Side-chain swaps in a nanobody against an archaeal HrcA domain

The surface covered by this nanobody spanned helices, strands and adjoining loops, with positively charged side chains lying near a leucine, a tyrosine and exposed proline. It belonged to an archaeal protein containing a winged helix-turn-helix DNA-binding domain of the HrcA transcription repressor type. All structures and binding effects described here were predicted by a model, and experiments might show something different.

The target sequence, possibly one domain of the full protein, was: METRLKKLDEIGLETSAFKVLCLLSFNNRPLKPLEIAEWISEKPSTVRARLSELKEYDLVLSTPEGYLSRLNQYDMLMKLYRELKKELCS

The starting nanobody was: QVQLQESGGGLVQAGGSLRLSCTASGRSISDFSMGWFRQAPGKEREFVATVSGSGGSTDYADSVKGRFTISRDNAKNTVYLQMNSLKPEDTAVYYCAALEGEDSTEEGDYDYWGQGTQVTVSS

This is the structural model for those sequences.
């Protein structure tokens, strides 16, 4: 859990990796790369590359039905909060 | 879009061999990277082997390297898994899967799946 949160903080808010992670974290079902690509308007190959990176960070898991986030909505909202605090304190 | 059907599973003694087949209908397998996965009782589905659509390159899980061979026959719309030197640990349901694009060892990347065929290796 703590290691995952450190890896989450390394992902920029304006990256396609974060968009993929957000989509998975706010949905209650596994999503296939093709579904994800359609939702975020990216190529399926780009989405599969981002999913591979996220899996290396232990932020998502692969199942036969697609990918799931290992993070809950609270973890994602806390990421946004931490980024906001940085901006306000600088 | 594409339907996959596995066959060739069964009971075999340790040290024996089996050849699994996966026949596709609806579309040509030349459009796909093809893979075999397996799931033992109480365990997660795991990668076994892949063959890419372009160039025919293959990849294998470490636990099966040297014993299993994946091949494709586009003319018969069929992918094969030759399993030699079988061990009780190879007992599982074996699934065929298809993916448009580059092959992958991740089950979540595969779009189409067969129903599975049981392989049981007795000691």
């Amino acid at each position: 859990m703590e290691t995952r949160l450190k890896k989450l903080d390394e992902i920029g808010l304006e990256t396609s990796a974060f968009k993929v992670l957000c989509l998975l974290s706010f949905n209650n079902r596994p999503l296939k790369p093709l579904e994800i690509a359609e939702w975020i308007s990216e190529k399926p190959s780009t989405v599969r590359a981002r999913l591979s990176e996220l899996k290396e960070y232990d932020l998502v898991l692969s199942t036969p039905e697609g990918y799931l986030s290992r993070l809950n909505q609270y973890d994602m909202l806390m990421k946004l909060y931490r980024e906001l605090k940085k901006e306000l304190c600088s | 879009q594409v339907q996959l059907q596995e066959s060739g599973g069964g009971l075999v003694q340790a040290g024996g061999s089996l050849r699994l087949s996966c026949t596709a209908s609806g579309r040509s397998i030349s459009d796909f990277s093809m893979g075999w996965f397996r799931q033992a009782p109480g365990k997660e589905r795991e990668f076994v082997a892949t063959v890419s659509g372009s160039g025919g390159s293959t990849d294998y899980a470490d636990s099966v390297k040297g014993r299993f061979t994946i091949s494709r026959d586009n003319a018969k719309n069929t992918v094969y898994l030759q399993m030699n030197s079988l061990k009780p640990e190879d007992t599982a349901v074996y699934y065929c899967a298809a993916l448009e694009g580059e092959d992958s060892t991740e089950e979540g990347d595969y779009d189409y799946w067969g129903q599975g065929t049981q392989v049981t290796v007795s000691s």

Residues are numbered sequentially along each chain, without an antibody numbering scheme. The nanobody engaged the target mainly through its third complementarity-determining loop, CDR3, while its framework residues Arg45 and Trp113 met the target's Pro64. Each variant made one swap in the parent sequence, meaning the best design up to that point, and was compared with it.

The first swap, G108L, put leucine in place of a CDR3 glycine whose backbone hydrogen-bonded to the target's Ser62 and to the backbone of its neighbour Thr63. The variant was predicted to bind far worse and could not be placed reliably on the target. Glycine has no side chain, which probably let the loop lie close against this target strand.

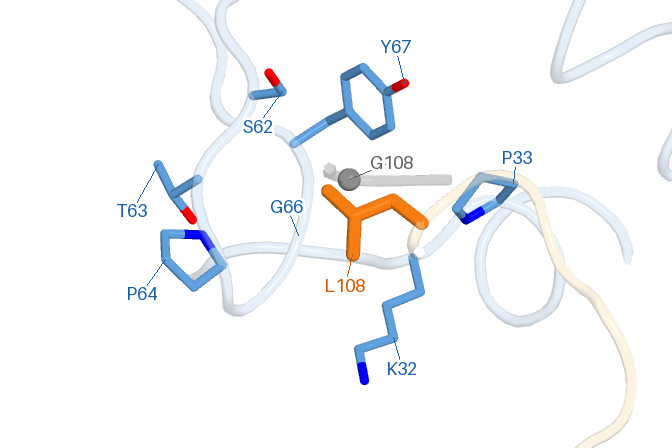
G108L is shown near target Ser62, Thr63 and Tyr67, with the old side chain in gray, the new one in orange and target residues in blue. In every panel, a dashed line is a polar contact in that particular model; the text counts only contacts that most of the models share.

Next along CDR3, Asp109 rested against the target's Arg48 and Tyr67 and hydrogen-bonded to the tyrosine. Changing it to phenylalanine, D109F, was predicted to destabilize the complex. No dependable binding arrangement emerged. A phenyl ring cannot make that hydrogen bond, and it may suit a neighbouring arginine less well than a small acid does.

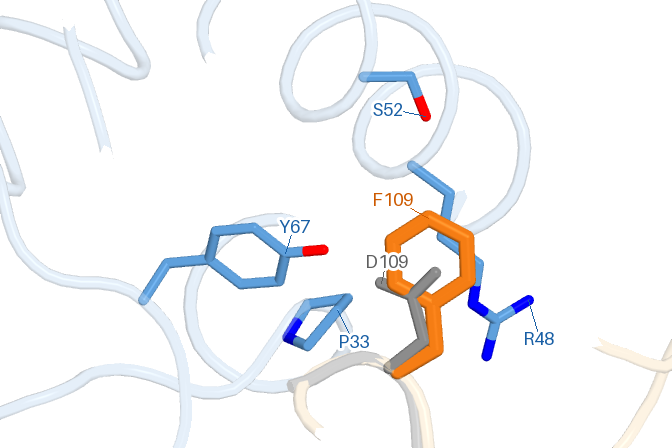
D109F is shown with target Pro33, Arg48, Ser52 and Tyr67.

Y110E replaced a CDR3 tyrosine whose backbone hydrogen-bonded to Lys32, in a loop of the target. This variant was expected to be a weaker binder, and its position on the target was uncertain. Glutamate has the same backbone atoms, so the contact alone did not explain the loss. The ring may have helped to shape CDR3.

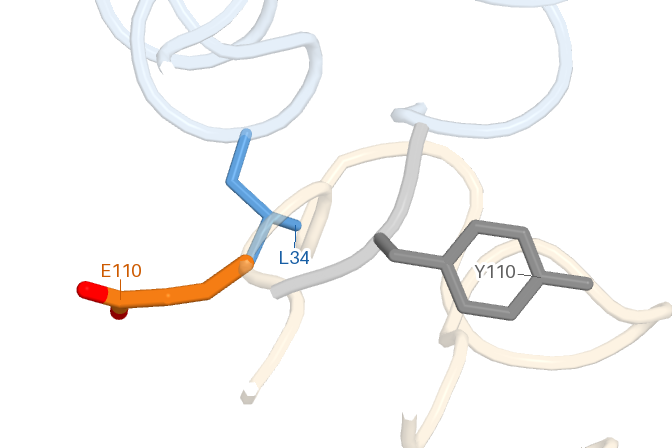
Y110E is laid onto the parent's pose beside target Leu34.

With D109W, tryptophan took over the nanobody aspartate's place against target Arg48 and Tyr67. Predicted binding was far worse, with no trustworthy model of the new contacts. The indole is large and uncharged, and either property could have been a problem here.

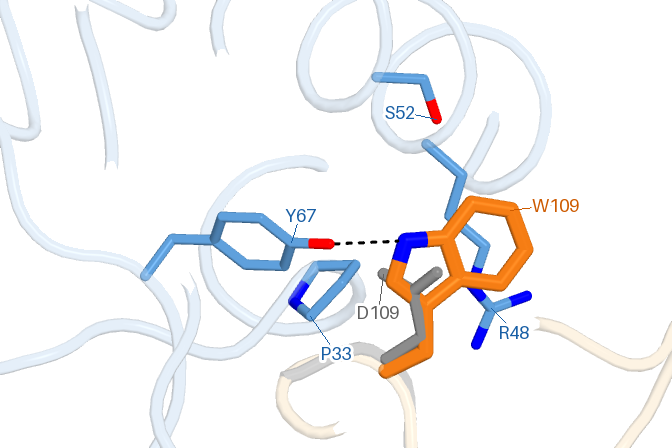
D109W appears among target Pro33, Arg48, Ser52 and Tyr67.

D109Y exchanged the same aspartate, the hydrogen-bond partner of target Tyr67, for tyrosine. The swap was predicted to destabilize the complex greatly, and it left the binding geometry unresolved. A hydroxyl at the end of a ring was apparently no substitute for a carboxylate close to the backbone.

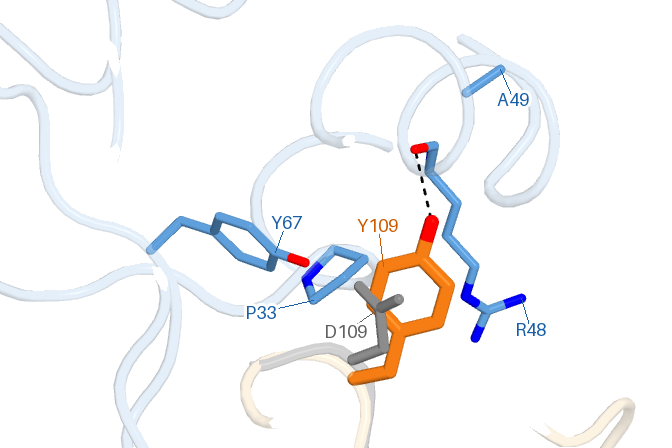
D109Y is drawn with target Pro33, Arg48, Ala49 and Tyr67.

In G108M, methionine replaced the nanobody glycine that bonded through its backbone to target Ser62 and Thr63. The result was expected to be a much weaker binder, and the model found no convincing fit. Methionine is unbranched and flexible, which suggested that leucine's particular shape had not been the only difficulty.

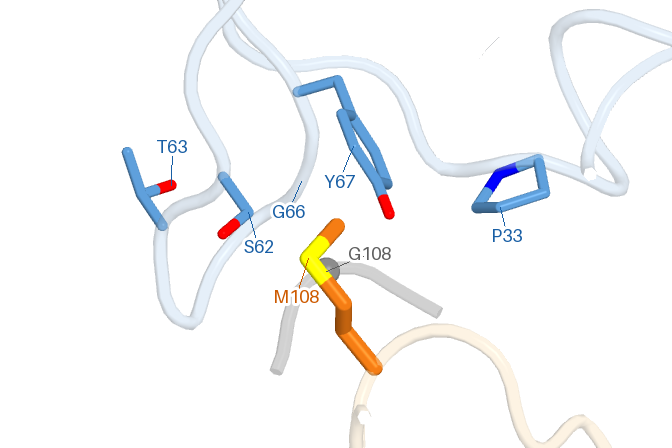
G108M is shown near target Ser62, Thr63, Gly66 and Tyr67.

Glu107 in CDR3 lay across the target's Ser62, Thr63 and Pro64, where a strand runs into a loop. Its replacement by methionine, E107M, was predicted to stabilize the complex. Met107 nestled against Thr63 and Pro64. Glutamate had formed no salt bridge there, so a nonpolar chain of similar length plausibly made a better cover for the proline ring and threonine methyl group. This variant became the parent sequence.

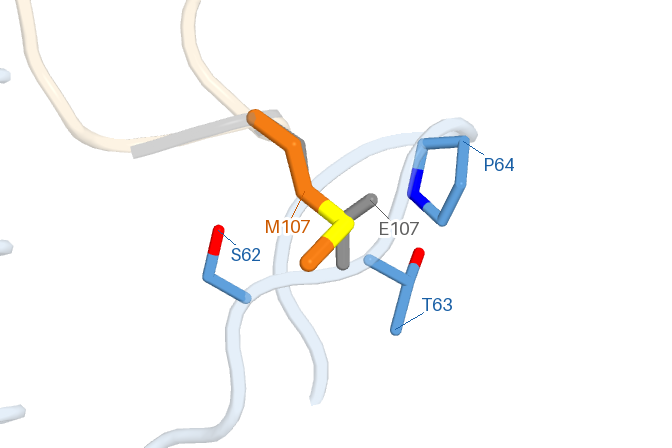
E107M appears beside target Ser62, Thr63 and Pro64.

E106D shortened a CDR3 glutamate that, in the new parent, leaned on the target's helical Lys55, formed a salt bridge with it and hydrogen-bonded to target Ser62. The variant was predicted to bind worse. Asp106 kept the packing and salt bridge but lost the bond to Ser62, while the backbone of nanobody Met107 gained one to that serine. Since the charge was unchanged, shorter reach was the likely cause, and Glu106 stayed.

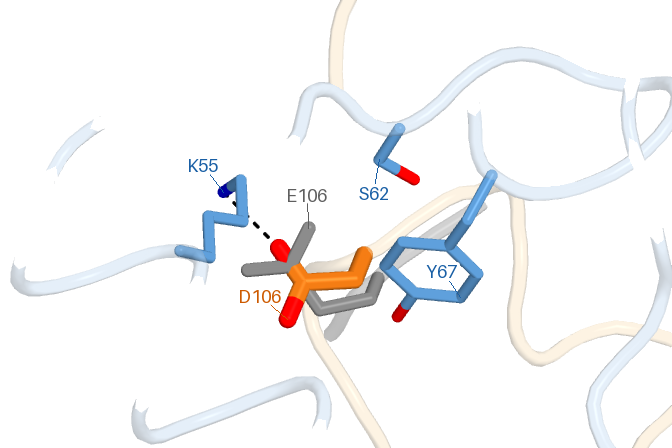
E106D is drawn with target Lys55, Ser62 and Tyr67.

D109L put leucine, which resembles aspartate in shape, at the nanobody position touching target Arg48 and Tyr67. A large destabilization of the complex was predicted, and the new contacts could not be read with confidence. Leucine is smaller than the aromatic residues, so this result pointed to the polar, charged end of aspartate as important.

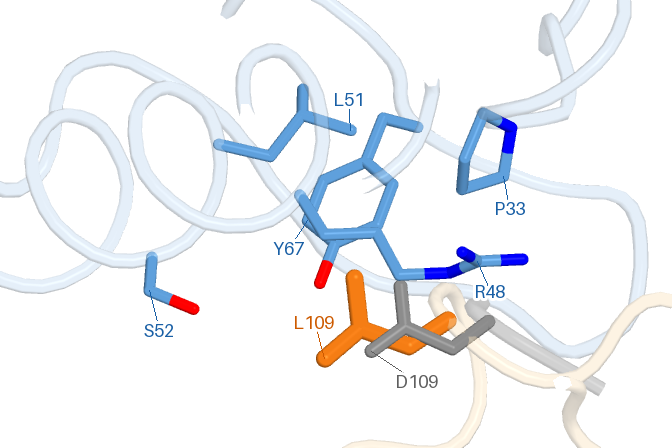
D109L is shown among target Arg48, Leu51, Ser52 and Tyr67.

Asp111 of CDR3 only grazed Leu34, on a target helix. D111E, which lengthened the side chain by one methylene group, was expected to give a much stronger binder. Glu111 settled against Leu34. Elsewhere in CDR3, the backbones of Glu102 and Asp103 gained hydrogen bonds to target Arg48, and that of Met107 gained one to target Ser62. The extra reach may have improved local packing and let the whole loop seat more closely. D111E joined E107M in the parent sequence.

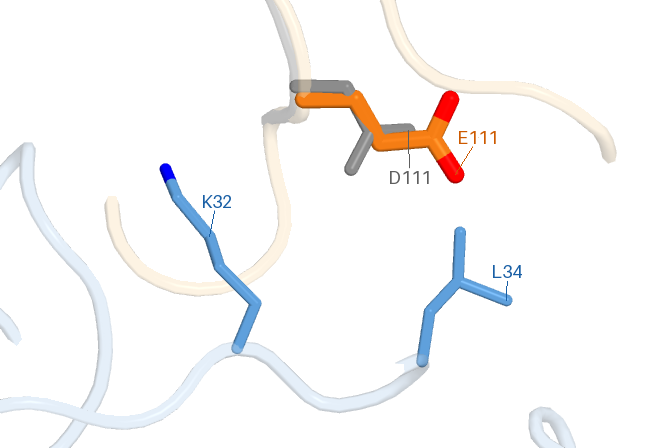
D111E appears beside target Lys32 and Leu34.

Y110E was then made in this parent, where the backbone of nanobody Tyr110 still bonded to target Lys32. The variant was predicted to bind far worse and had no reliable placement. A nearby lysine was evidently not enough to favour an acid, and a structural role for the ring remained a possible explanation.

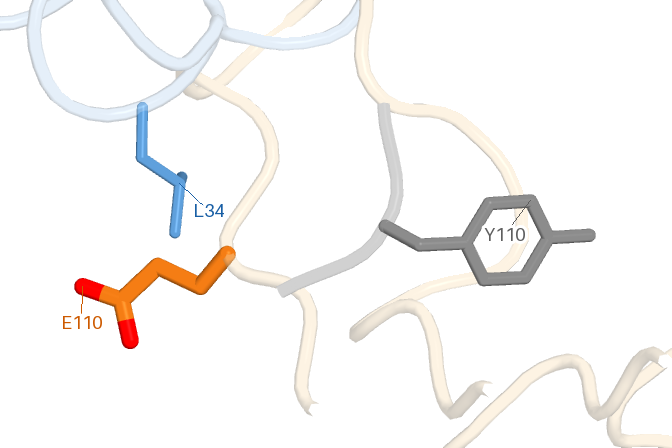
Y110E is overlaid on the parent's pose, with target Leu34 drawn.

D103G removed the side chain of CDR3 Asp103, whose backbone hydrogen-bonded to target Arg48. Predicted binding was essentially unchanged, so the parent sequence was kept. Gly103 made the same backbone bond, suggesting that the acidic side chain had contributed little.

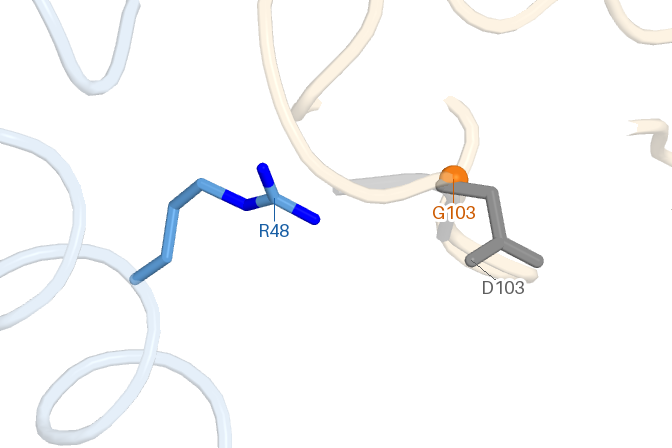
D103G is shown with target Arg48.

G108T introduced a small polar residue where the nanobody's glycine met target Ser62 and Thr63. It was predicted to destabilize the complex severely, with no clear bound arrangement. Even threonine may have crowded the strand or restricted a backbone conformation that glycine adopts easily.

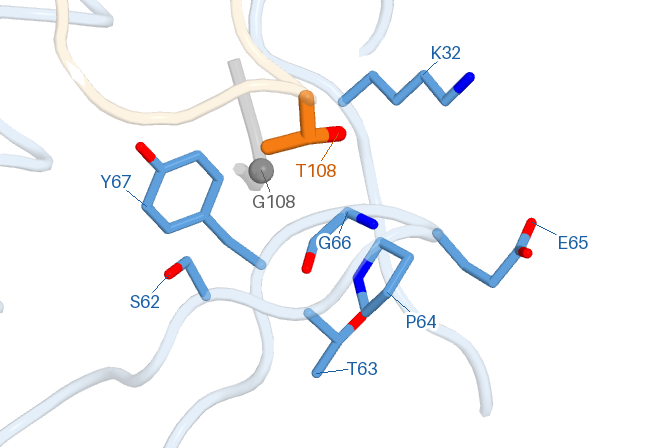
G108T is drawn near target Ser62, Thr63, Pro64 and Tyr67.

Isoleucine, branched like threonine but wholly nonpolar in its side chain, replaced the same strand-binding glycine in G108I. This variant was expected to be a far weaker binder. Its contacts were uncertain, but the similar outcome implied that space or backbone freedom mattered more than polarity.

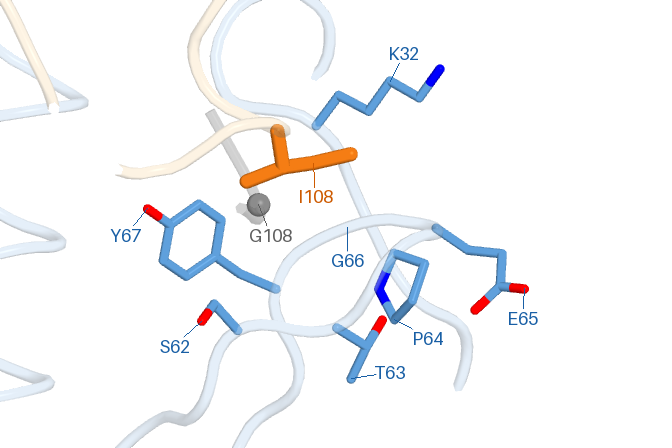
G108I appears near target Ser62, Thr63, Pro64 and Tyr67.

D103L placed leucine at the CDR3 position where aspartate's backbone bonded to target Arg48. The complex was predicted to be about as stable as before, and the swap was not adopted. Leu103 preserved the bond, as might be expected of a contact made through the main chain.

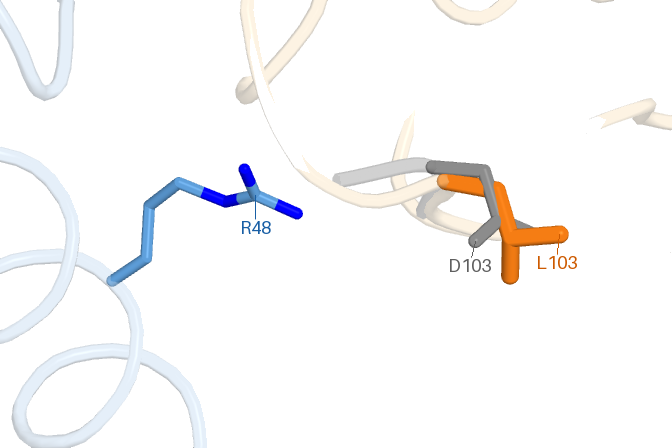
D103L is drawn beside target Arg48.

D103Y gave that same partner of target Arg48 an aromatic side chain. The variant was predicted to bind about as well as the parent sequence, which again stayed. Tyr103 made no persistent contact with the target, so even the backbone bond at this position seemed dispensable.

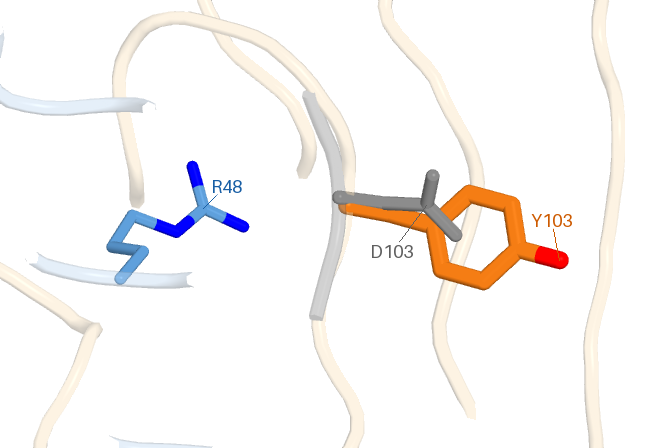
D103Y appears with target Arg48.

D109W was repeated in the current parent, where nanobody Asp109 formed a salt bridge with target Arg48 in addition to its earlier contacts with Arg48 and Tyr67. A much weaker binder was expected. Trp109 still lay against both residues and hydrogen-bonded to Tyr67, but the salt bridge was gone. So were the backbone bonds from nanobody Glu102 and Asp103 to target Arg48, and from nanobody Met107 to target Ser62. Besides removing a charge, the bulky ring probably shifted the surrounding loop.

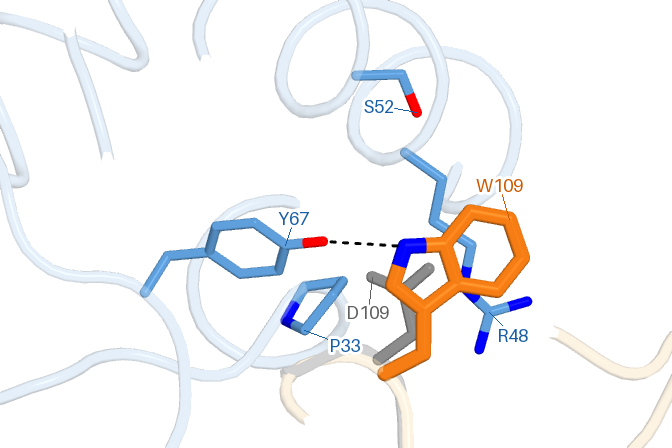
D109W is shown with target Pro33, Arg48, Ser52 and Tyr67.

G108E brought a negative charge to the CDR3 glycine position that bonded to target Ser62 and Thr63. It was predicted to bind far worse, and the model could not settle on how it would sit. Any attraction to the target's lysines apparently failed to offset the cost of adding a side chain here.

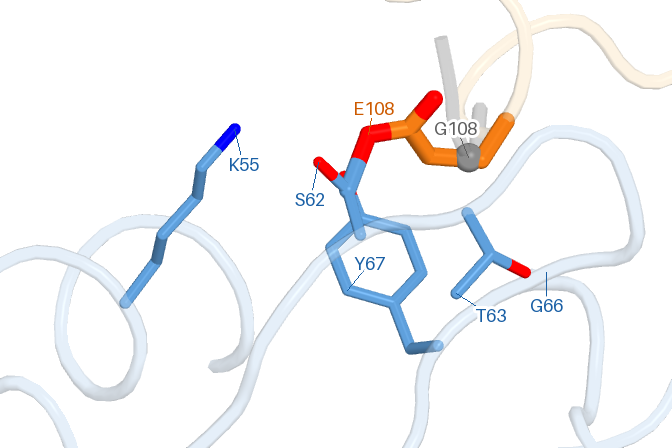
G108E is drawn near target Lys55, Ser62, Thr63 and Tyr67.

The best design overall carried E107M and D111E. It was predicted to bind far better than the starting nanobody, and its interface was modelled with confidence.

Its sequence was: QVQLQESGGGLVQAGGSLRLSCTASGRSISDFSMGWFRQAPGKEREFVATVSGSGGSTDYADSVKGRFTISRDNAKNTVYLQMNSLKPEDTAVYYCAALEGEDSTEMGDYEYWGQGTQVTVSS

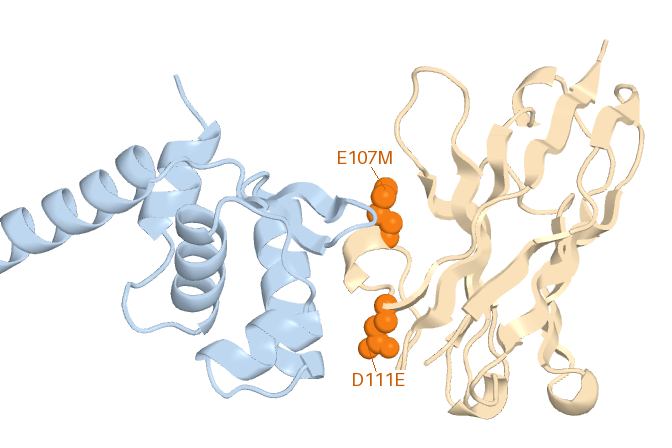
The whole final complex is shown with the target in pale blue, the nanobody in pale orange and the side chains that differ from the start as orange spheres.

For this target, the predictions favoured an interface carried by CDR3 positions 106 to 111. At its centre they preferred glycine at 108, bonded through its backbone to the target strand at Ser62 and Thr63, and a small acid at 109, facing target Arg48 and Tyr67. On either side, length and character both appeared to matter: glutamate was favoured over aspartate at 106, against target Lys55, and at 111, against target Leu34, while nonpolar methionine at 107 suited target Thr63 and Pro64. Nanobody Leu99 also touched target Arg48, and framework Arg45 and Trp113 touched target Pro64, though none of these was varied.

The changes to avoid, according to the predictions, were adding a side chain at nanobody position 108, putting an aromatic or hydrophobic residue at 109, shortening the acid at 106 and trading Tyr110 for glutamate. Position 103 accepted small, aliphatic and aromatic residues with no clear predicted gain or loss. Contact through the backbone alone was therefore a poor guide to which residues could be swapped, since Asp103, Gly108 and Tyr110 all met the target that way and only Asp103 tolerated the replacements tried.